The target is large ribosomal subunit protein uL18.

Target sequence: MITKTSKNAARLKRHARVRAKLSGTPERPRLNVFRSNKHIYAQVIDDVNGVTLVSASTLDKDFNAENGSDTAAAAKVGELVAKRASEKGITNVVFDRGGYLYHGRVKALADAAREAGLEF

Starting nanobody, numbered sequentially along the chain: DVQLVESGGGLVQAGGSLRLSCAASGFTISDYNMYWGRQAPGKGREWVSGIYVSFGSTAYASSVKGRFTISRDNAKNTLYLQMNNLKPEDTALYYCARHRSGSGEPGTHYWGQGTQVTVSS

Predicted structure:
């Protein structure tokens, strides 16, 4: 396949394979990442109970940045989700990079989350 | 050469106040996310409060919110925890910590040895 839709389809297939082997529990929930052209999102998910425990994104009203799609914005989302997780006593997670490669915005988010207290 | 030294603990009556200090050396405190933790006898470590560099914000565990205030004095390179309206449940060894830097720094957080807080009824 060619073009942009081929890249997103490949990402979704990779993510499905990872999800088959990776699951968040109440004791070690899953830190999941999703990005769009304009925004980046992080969720901490308990897959056993089917609930999102905390989330953060560049759409949050607490998030005050002009650009929601660069590595600086991704780092701020990572810090914010880790801050919110800490307030709920969550420190240990399994990282799910959402089928994305571990660089750029995804890496910036993960590094900042670790710097702000998440362990993975 | 990273060192964290806590002080200001002691014995206090329920309803009283204490201010803990954490003197840092070997790094600039304003460059790192910092937190206070505590460990009660026979229990695991509990995160208490954090201070964050990116948003310049603070966060608190629900059990202490409204009673404790984290702050720092960059000129003295010192982190503080003001503890008001203390309860017997707050009895613990309190320690300050620096979060590790992202992917480039091995190991876990840097920790102080802690200062004991005992709240009597």
């Amino acid at each position: 396949m060619i073009t942009k839709t081929s890249k997103n389809a490949a990402r979704l297939k990779r993510h499905a394979r990872v999800r088959a082997k990776l699951s968040g529990t109440p004791e070690r929930p899953r830190l999941n990442v999703f990005r769009s052209n304009k925004h980046i999102y992080a969720q901490v998910i308990d897959d056993v109970n089917g609930v999102t425990l905390v989330s953060a994104s560049t759409l949050d009203k607490d998030f005050n940045a002009e650009n929601g799609s660069d590595t600086a914005a991704a780092a701020k989302v990572g810090e914010l989700v880790a801050k919110r997780a800490s307030e709920k006593g969550i420190t240990n997670v399994v990282f799910d990079r959402g089928g994305y490669l571990y660089h750029g915005r995804v890496k910036a988010l993960a590094d900042a989350a670790r710097e702000a207290g998440l362990e993975f | 050469d990273v060192q964290l030294v806590e002080s200001g603990g002691g014995l206090v009556q329920a309803g009283g106040s204490l201010r803990l200090s954490c003197a840092a050396s070997g790094f600039t405190i304003s460059d790192y996310n910092m937190y206070w933790g505590r460990q009660a006898p026979g229990k695991g470590r509990e995160w208490v409060s954090g201070i964050y560099v990116s948003f310049g914000s603070t966060a608190y565990a629900s059990s202490v919110k409204g009673r404790f205030t984290i702050s720092r004095d960059n000129a003295k390179n010192t982190l503080y925890l003001q503890m008001n309206n203390l309860k017997p449940e707050d009895t613990a060894l309190y320690y300050c910590a620096r979060h590790r830097s992202g992917s480039g720094e091995p190991g876990t957080h840097y920790w102080g040895q802690g200062t004991q807080v005992t709240v009597s009824s």

All structures and effects reported here come from computational prediction, not from measurement.

## Variant 1: S101->K

Judged against the starting design, S101->K confers improved predicted binding. In the binder's CDR3, serine and lysine alike only graze target E115, so the contacts do not explain the gain. The replacement is kept, and this variant becomes the working design.

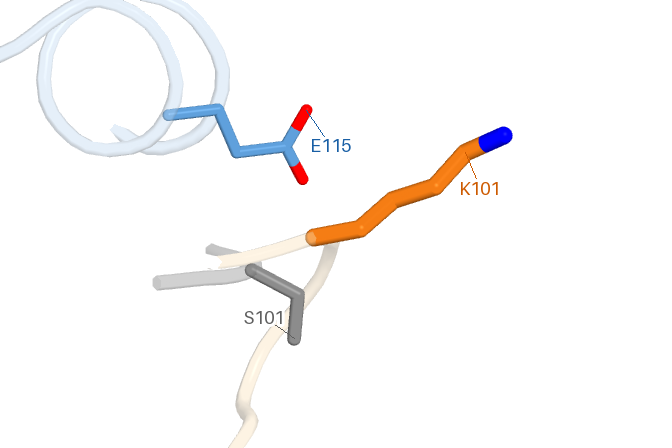
S101->K beside target E115, with the old side chain in gray, the new one in orange and the target in blue. Each close-up shows one of several predicted models, with close polar atoms joined by dashes; some don't hold up in repeat predictions, and the text doesn't count them.

## Variant 2: Y52->E

Predicted affinity with Y52->E is severely compromised. The CDR2 tyrosine rests against target helix residues E79, K83 and A116, whereas the glutamate variant cannot be placed reliably. The replacement probably costs a broad packing surface and brings a negative charge near target E79. Y52 stays.

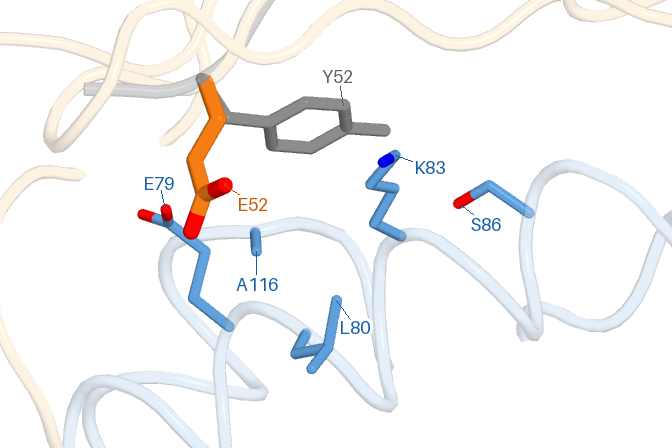
Y52->E overlaid on the earlier pose, with target E79, K83 and A116.

## Variant 3: N33->M

The N33->M form is predicted to perform far worse than the working design. In CDR1, N33 hydrogen-bonds to the backbone of target E115 and lies against target A116. With methionine, no dependable binding mode emerges, plausibly because the longer, nonpolar side chain cannot supply that bond. N33 is retained.

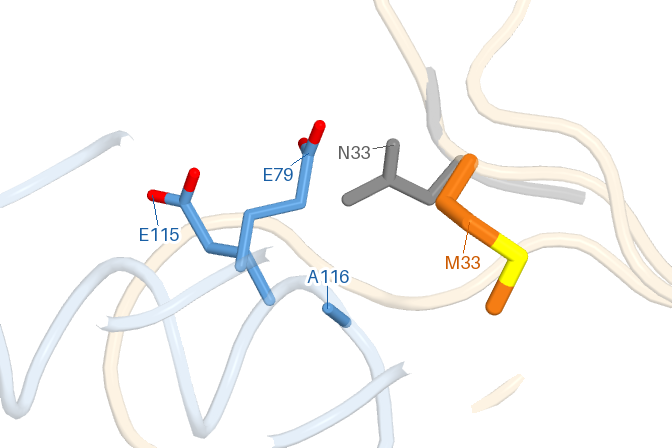
N33->M overlaid on the earlier pose, with target E79, E115 and A116.

## Variant 4: F55->L

Relative to the working design, F55->L improves modelled binding. The CDR2 phenylalanine contacts target F63, K76 and L80, while leucine settles against E79, L80 and K83 and keeps the backbone hydrogen bond to E79. Elsewhere, binder N33 gains a hydrogen bond to target E79 as binder S54 loses its side-chain bond to it, and binder S57 gains one to target K83. The smaller hydrophobic group may let the loop sit better along the helix. L55 is carried forward.

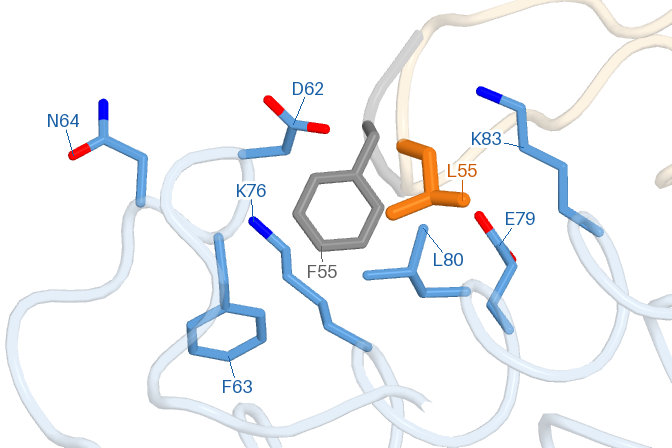
F55->L among target F63, K76, E79, L80 and K83.

## Variant 5: L55->H

Expected affinity falls sharply with L55->H. Leucine's fit against target E79, L80 and K83 gives way to an uncertain placement of the binder. A polar ring is probably a poor match for target L80 and the aliphatic stems of its charged neighbours. The replacement is dropped.

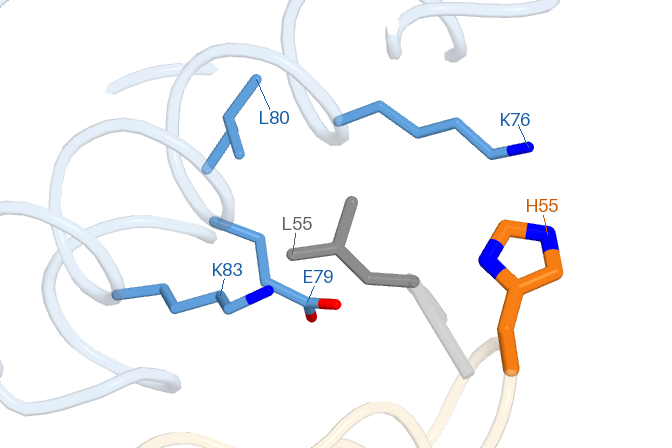
L55->H overlaid on the earlier pose, with target K76, E79, L80 and K83.

## Variant 6: L55->G

In the predictions, the L55->G form fares far worse than the working design. Where leucine covers target E79, L80 and K83, glycine makes no persistent contact. Binder S54 regains its hydrogen bond to target E79, but binder N33 and S57 lose theirs to target E79 and K83, and framework W47 no longer touches target E87. These wider losses suggest that leucine helps seat the whole binding face, and it remains in place.

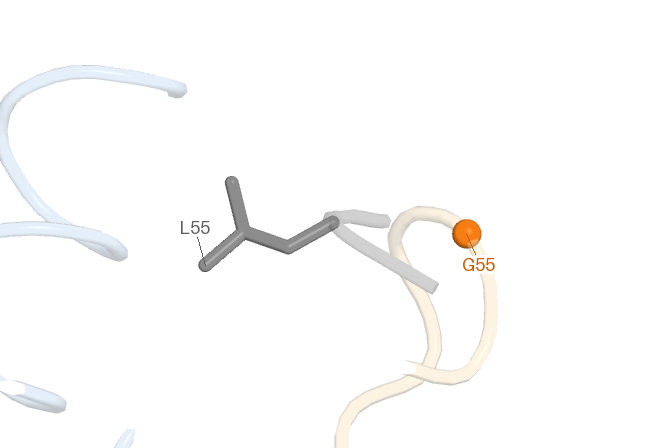
L55->G with the earlier binder overlaid on the new pose and no target residue near enough to draw.

## Variant 7: L55->R

Compared with the working design, L55->R greatly diminishes computed binding. Leucine's packing on target E79, L80 and K83 is exchanged for a poorly defined complex. Although arginine could in principle pair with target E79, its long, charged side chain seems ill suited to a site flanked by target lysines. L55 is again kept.

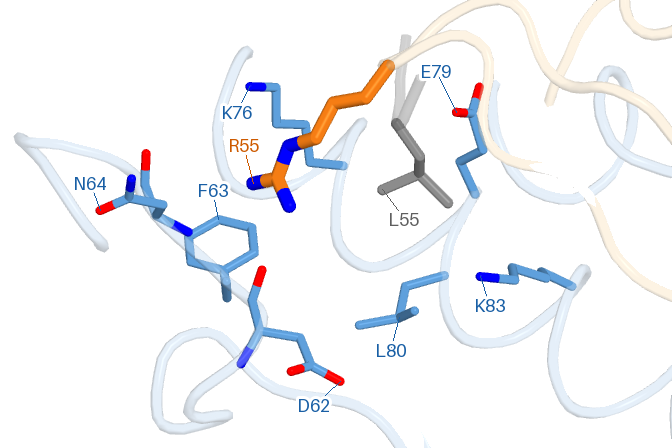
L55->R overlaid on the earlier pose, with target F63, K76, E79, L80 and K83.

## Variant 8: Y52->N

Modelled affinity is heavily compromised by Y52->N. Tyrosine spans target E79, K83 and A116, but the asparagine variant finds no convincing position. Since a neutral replacement also fails, loss of the ring is a likelier explanation than charge alone. The working design is unchanged.

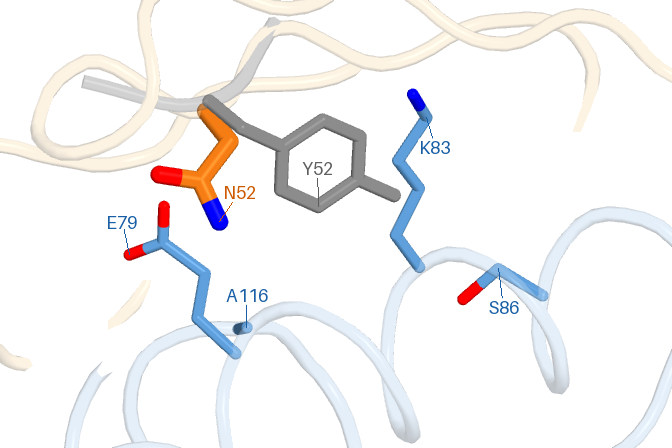
Y52->N overlaid on the earlier pose, with target E79, K83, S86 and A116.

## Variant 9: S54->L

The S54->L form is predicted to outperform the working design. By this stage, the CDR2 serine offers only a backbone hydrogen bond to target E79. Leucine preserves it and adds packing against target A75, K76 and E79, probably burying more of the helix's nonpolar surface. L54 joins K101 and L55 in the working design.

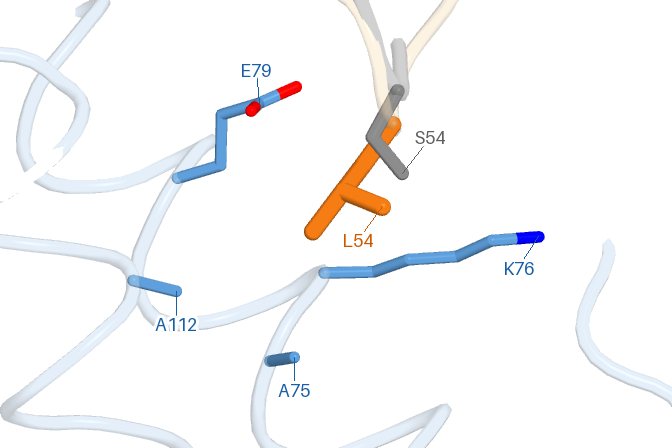
S54->L beside target A75, K76, E79 and A112.

## Variant 10: H109->F

Judged against the working design, H109->F confers diminished predicted binding. This CDR3 position trades a glancing contact with target E119 for one with target G117, both loop residues. Binder H99 meanwhile leaves target A116, leans on target R114 and hydrogen-bonds to its backbone. The cost may be indirect, but the contacts do not settle its cause. H109 stays.

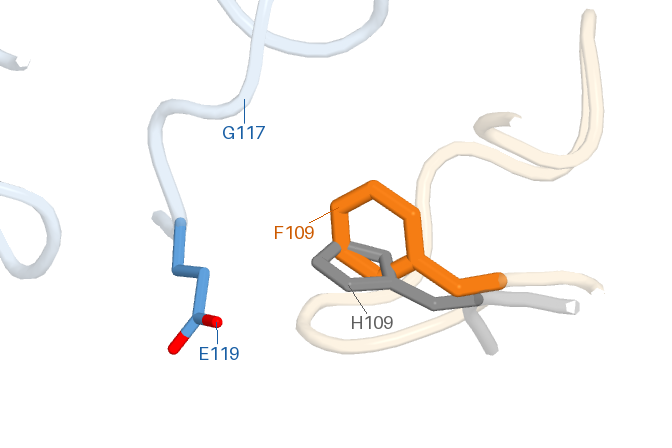
H109->F near target G117 and E119.

## Variant 11: A59->M

Computed affinity drops steeply with A59->M. The CDR2 alanine nestles against target K83 and E87, and the methionine variant yields no trustworthy arrangement. There is probably too little room for the longer side chain, and A59 is retained.

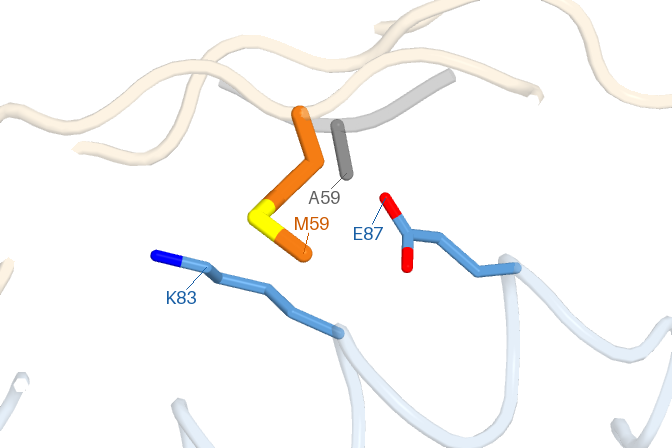
A59->M with target K83 and E87.

## Variant 12: H99->Y

The H99->Y form is expected to perform on a par with the working design. Both rings in this CDR3 position lie against target E115 and A116. Tyrosine also reaches target G117, while binder L55 loses contact with target K83, and the two changes may offset each other. The replacement is not adopted.

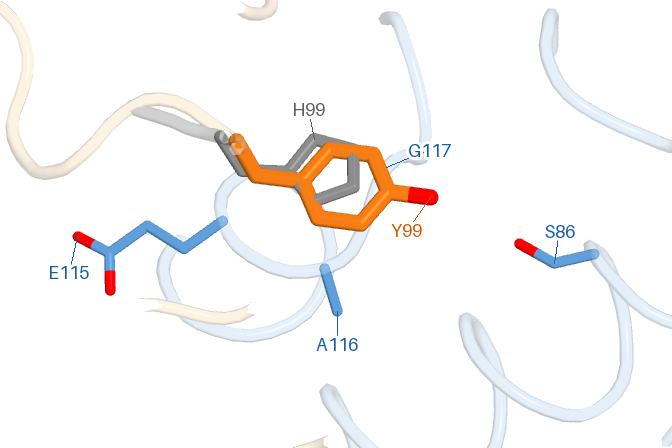
H99->Y with target S86, E115, A116 and G117.

## Variant 13: T58->D

Relative to the working design, T58->D leaves predicted binding about the same. Both residues merely brush target K83 from CDR2, and the added negative charge forms no evident salt bridge. T58 remains.

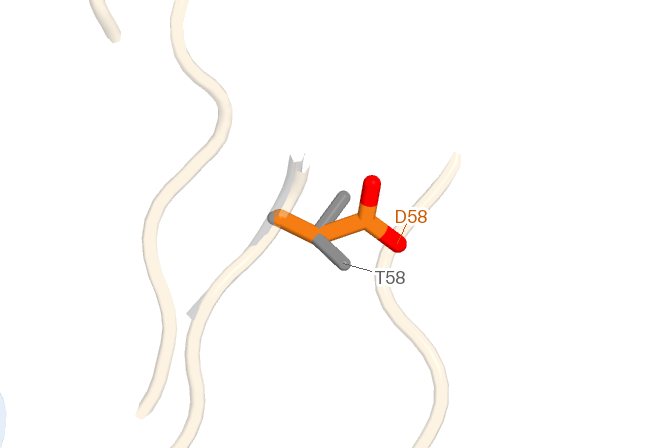
T58->D, with no target residue near enough to draw.

## Variant 14: Y52->K

Predicted affinity with Y52->K is greatly reduced. Without tyrosine against target E79, K83 and A116, the binder's position again becomes uncertain. A charge complementary to target E79 apparently cannot substitute for the ring, and Y52 is kept.

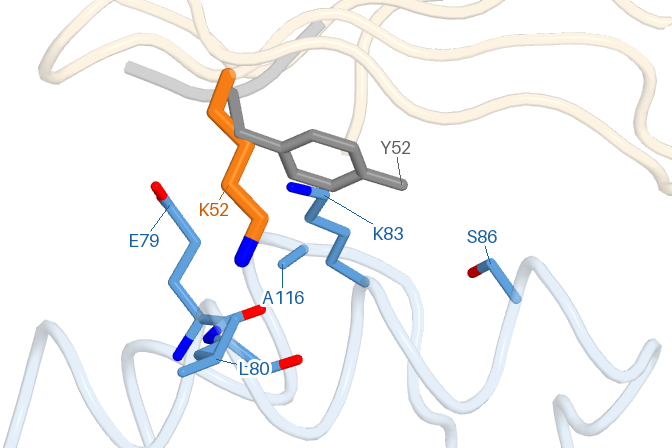
Y52->K overlaid on the earlier pose, with target E79, K83 and A116.

## Variant 15: R100->K

The R100->K form roughly matches the working design in modelled binding. In CDR3, arginine sits near the like charge of target R114, whereas lysine lightly touches target E115. The similar outcomes suggest that neither contact matters much. R100 stays.

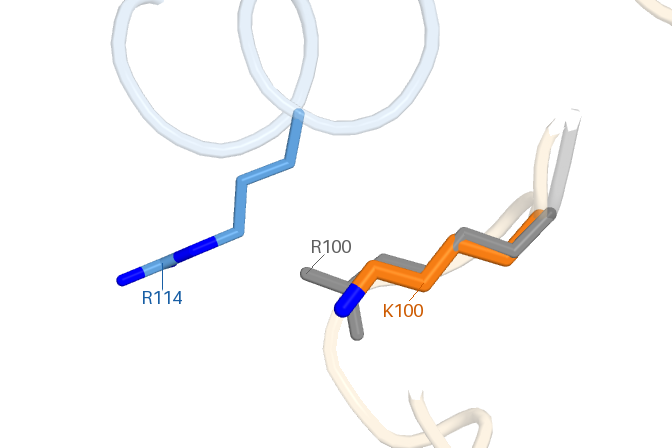
R100->K near target R114.

## Final design and target preferences

The best design is variant 9, which carries S54->L, F55->L and S101->K. It is predicted to bind far better than the start, with a confidently modelled interface.

Final sequence: DVQLVESGGGLVQAGGSLRLSCAASGFTISDYNMYWGRQAPGKGREWVSGIYVLLGSTAYASSVKGRFTISRDNAKNTLYLQMNNLKPEDTALYYCARHRKGSGEPGTHYWGQGTQVTVSS

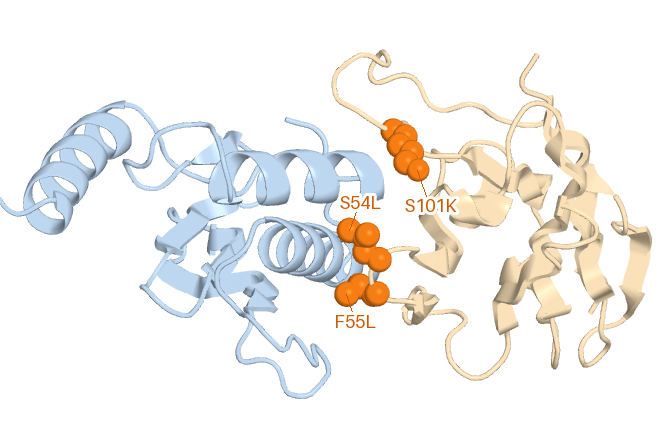
The final complex, with the target in pale blue, the binder in pale orange and side chains that differ from the start as orange spheres.

The predictions favor a binder whose CDR2 covers the helical surface around target E79, L80 and K83. Despite the many charges there, packing appears to matter most: tyrosine at binder position 52, leucines at 54 and 55, and a small alanine at 59. Hydrogen bonds complete the fit, running from the backbone of binder residues 54 and 55 to target E79, from binder N33 to target E79 and the E115 backbone, from binder S57 to target K83, and from the binder G102 backbone to target E115. Framework W47 lies against target S86 and E87. In CDR3, histidine and tyrosine serve about equally at 99, while lysine at 101 and histidine at 109 are favored for reasons the contacts leave unclear.

The predictions disfavor exchanging binder Y52 for a charged or small polar residue, placing a polar or charged side chain or glycine at 55, and introducing methionine at 33 or 59. The replacements tried at binder positions 58 and 100 make little predicted difference.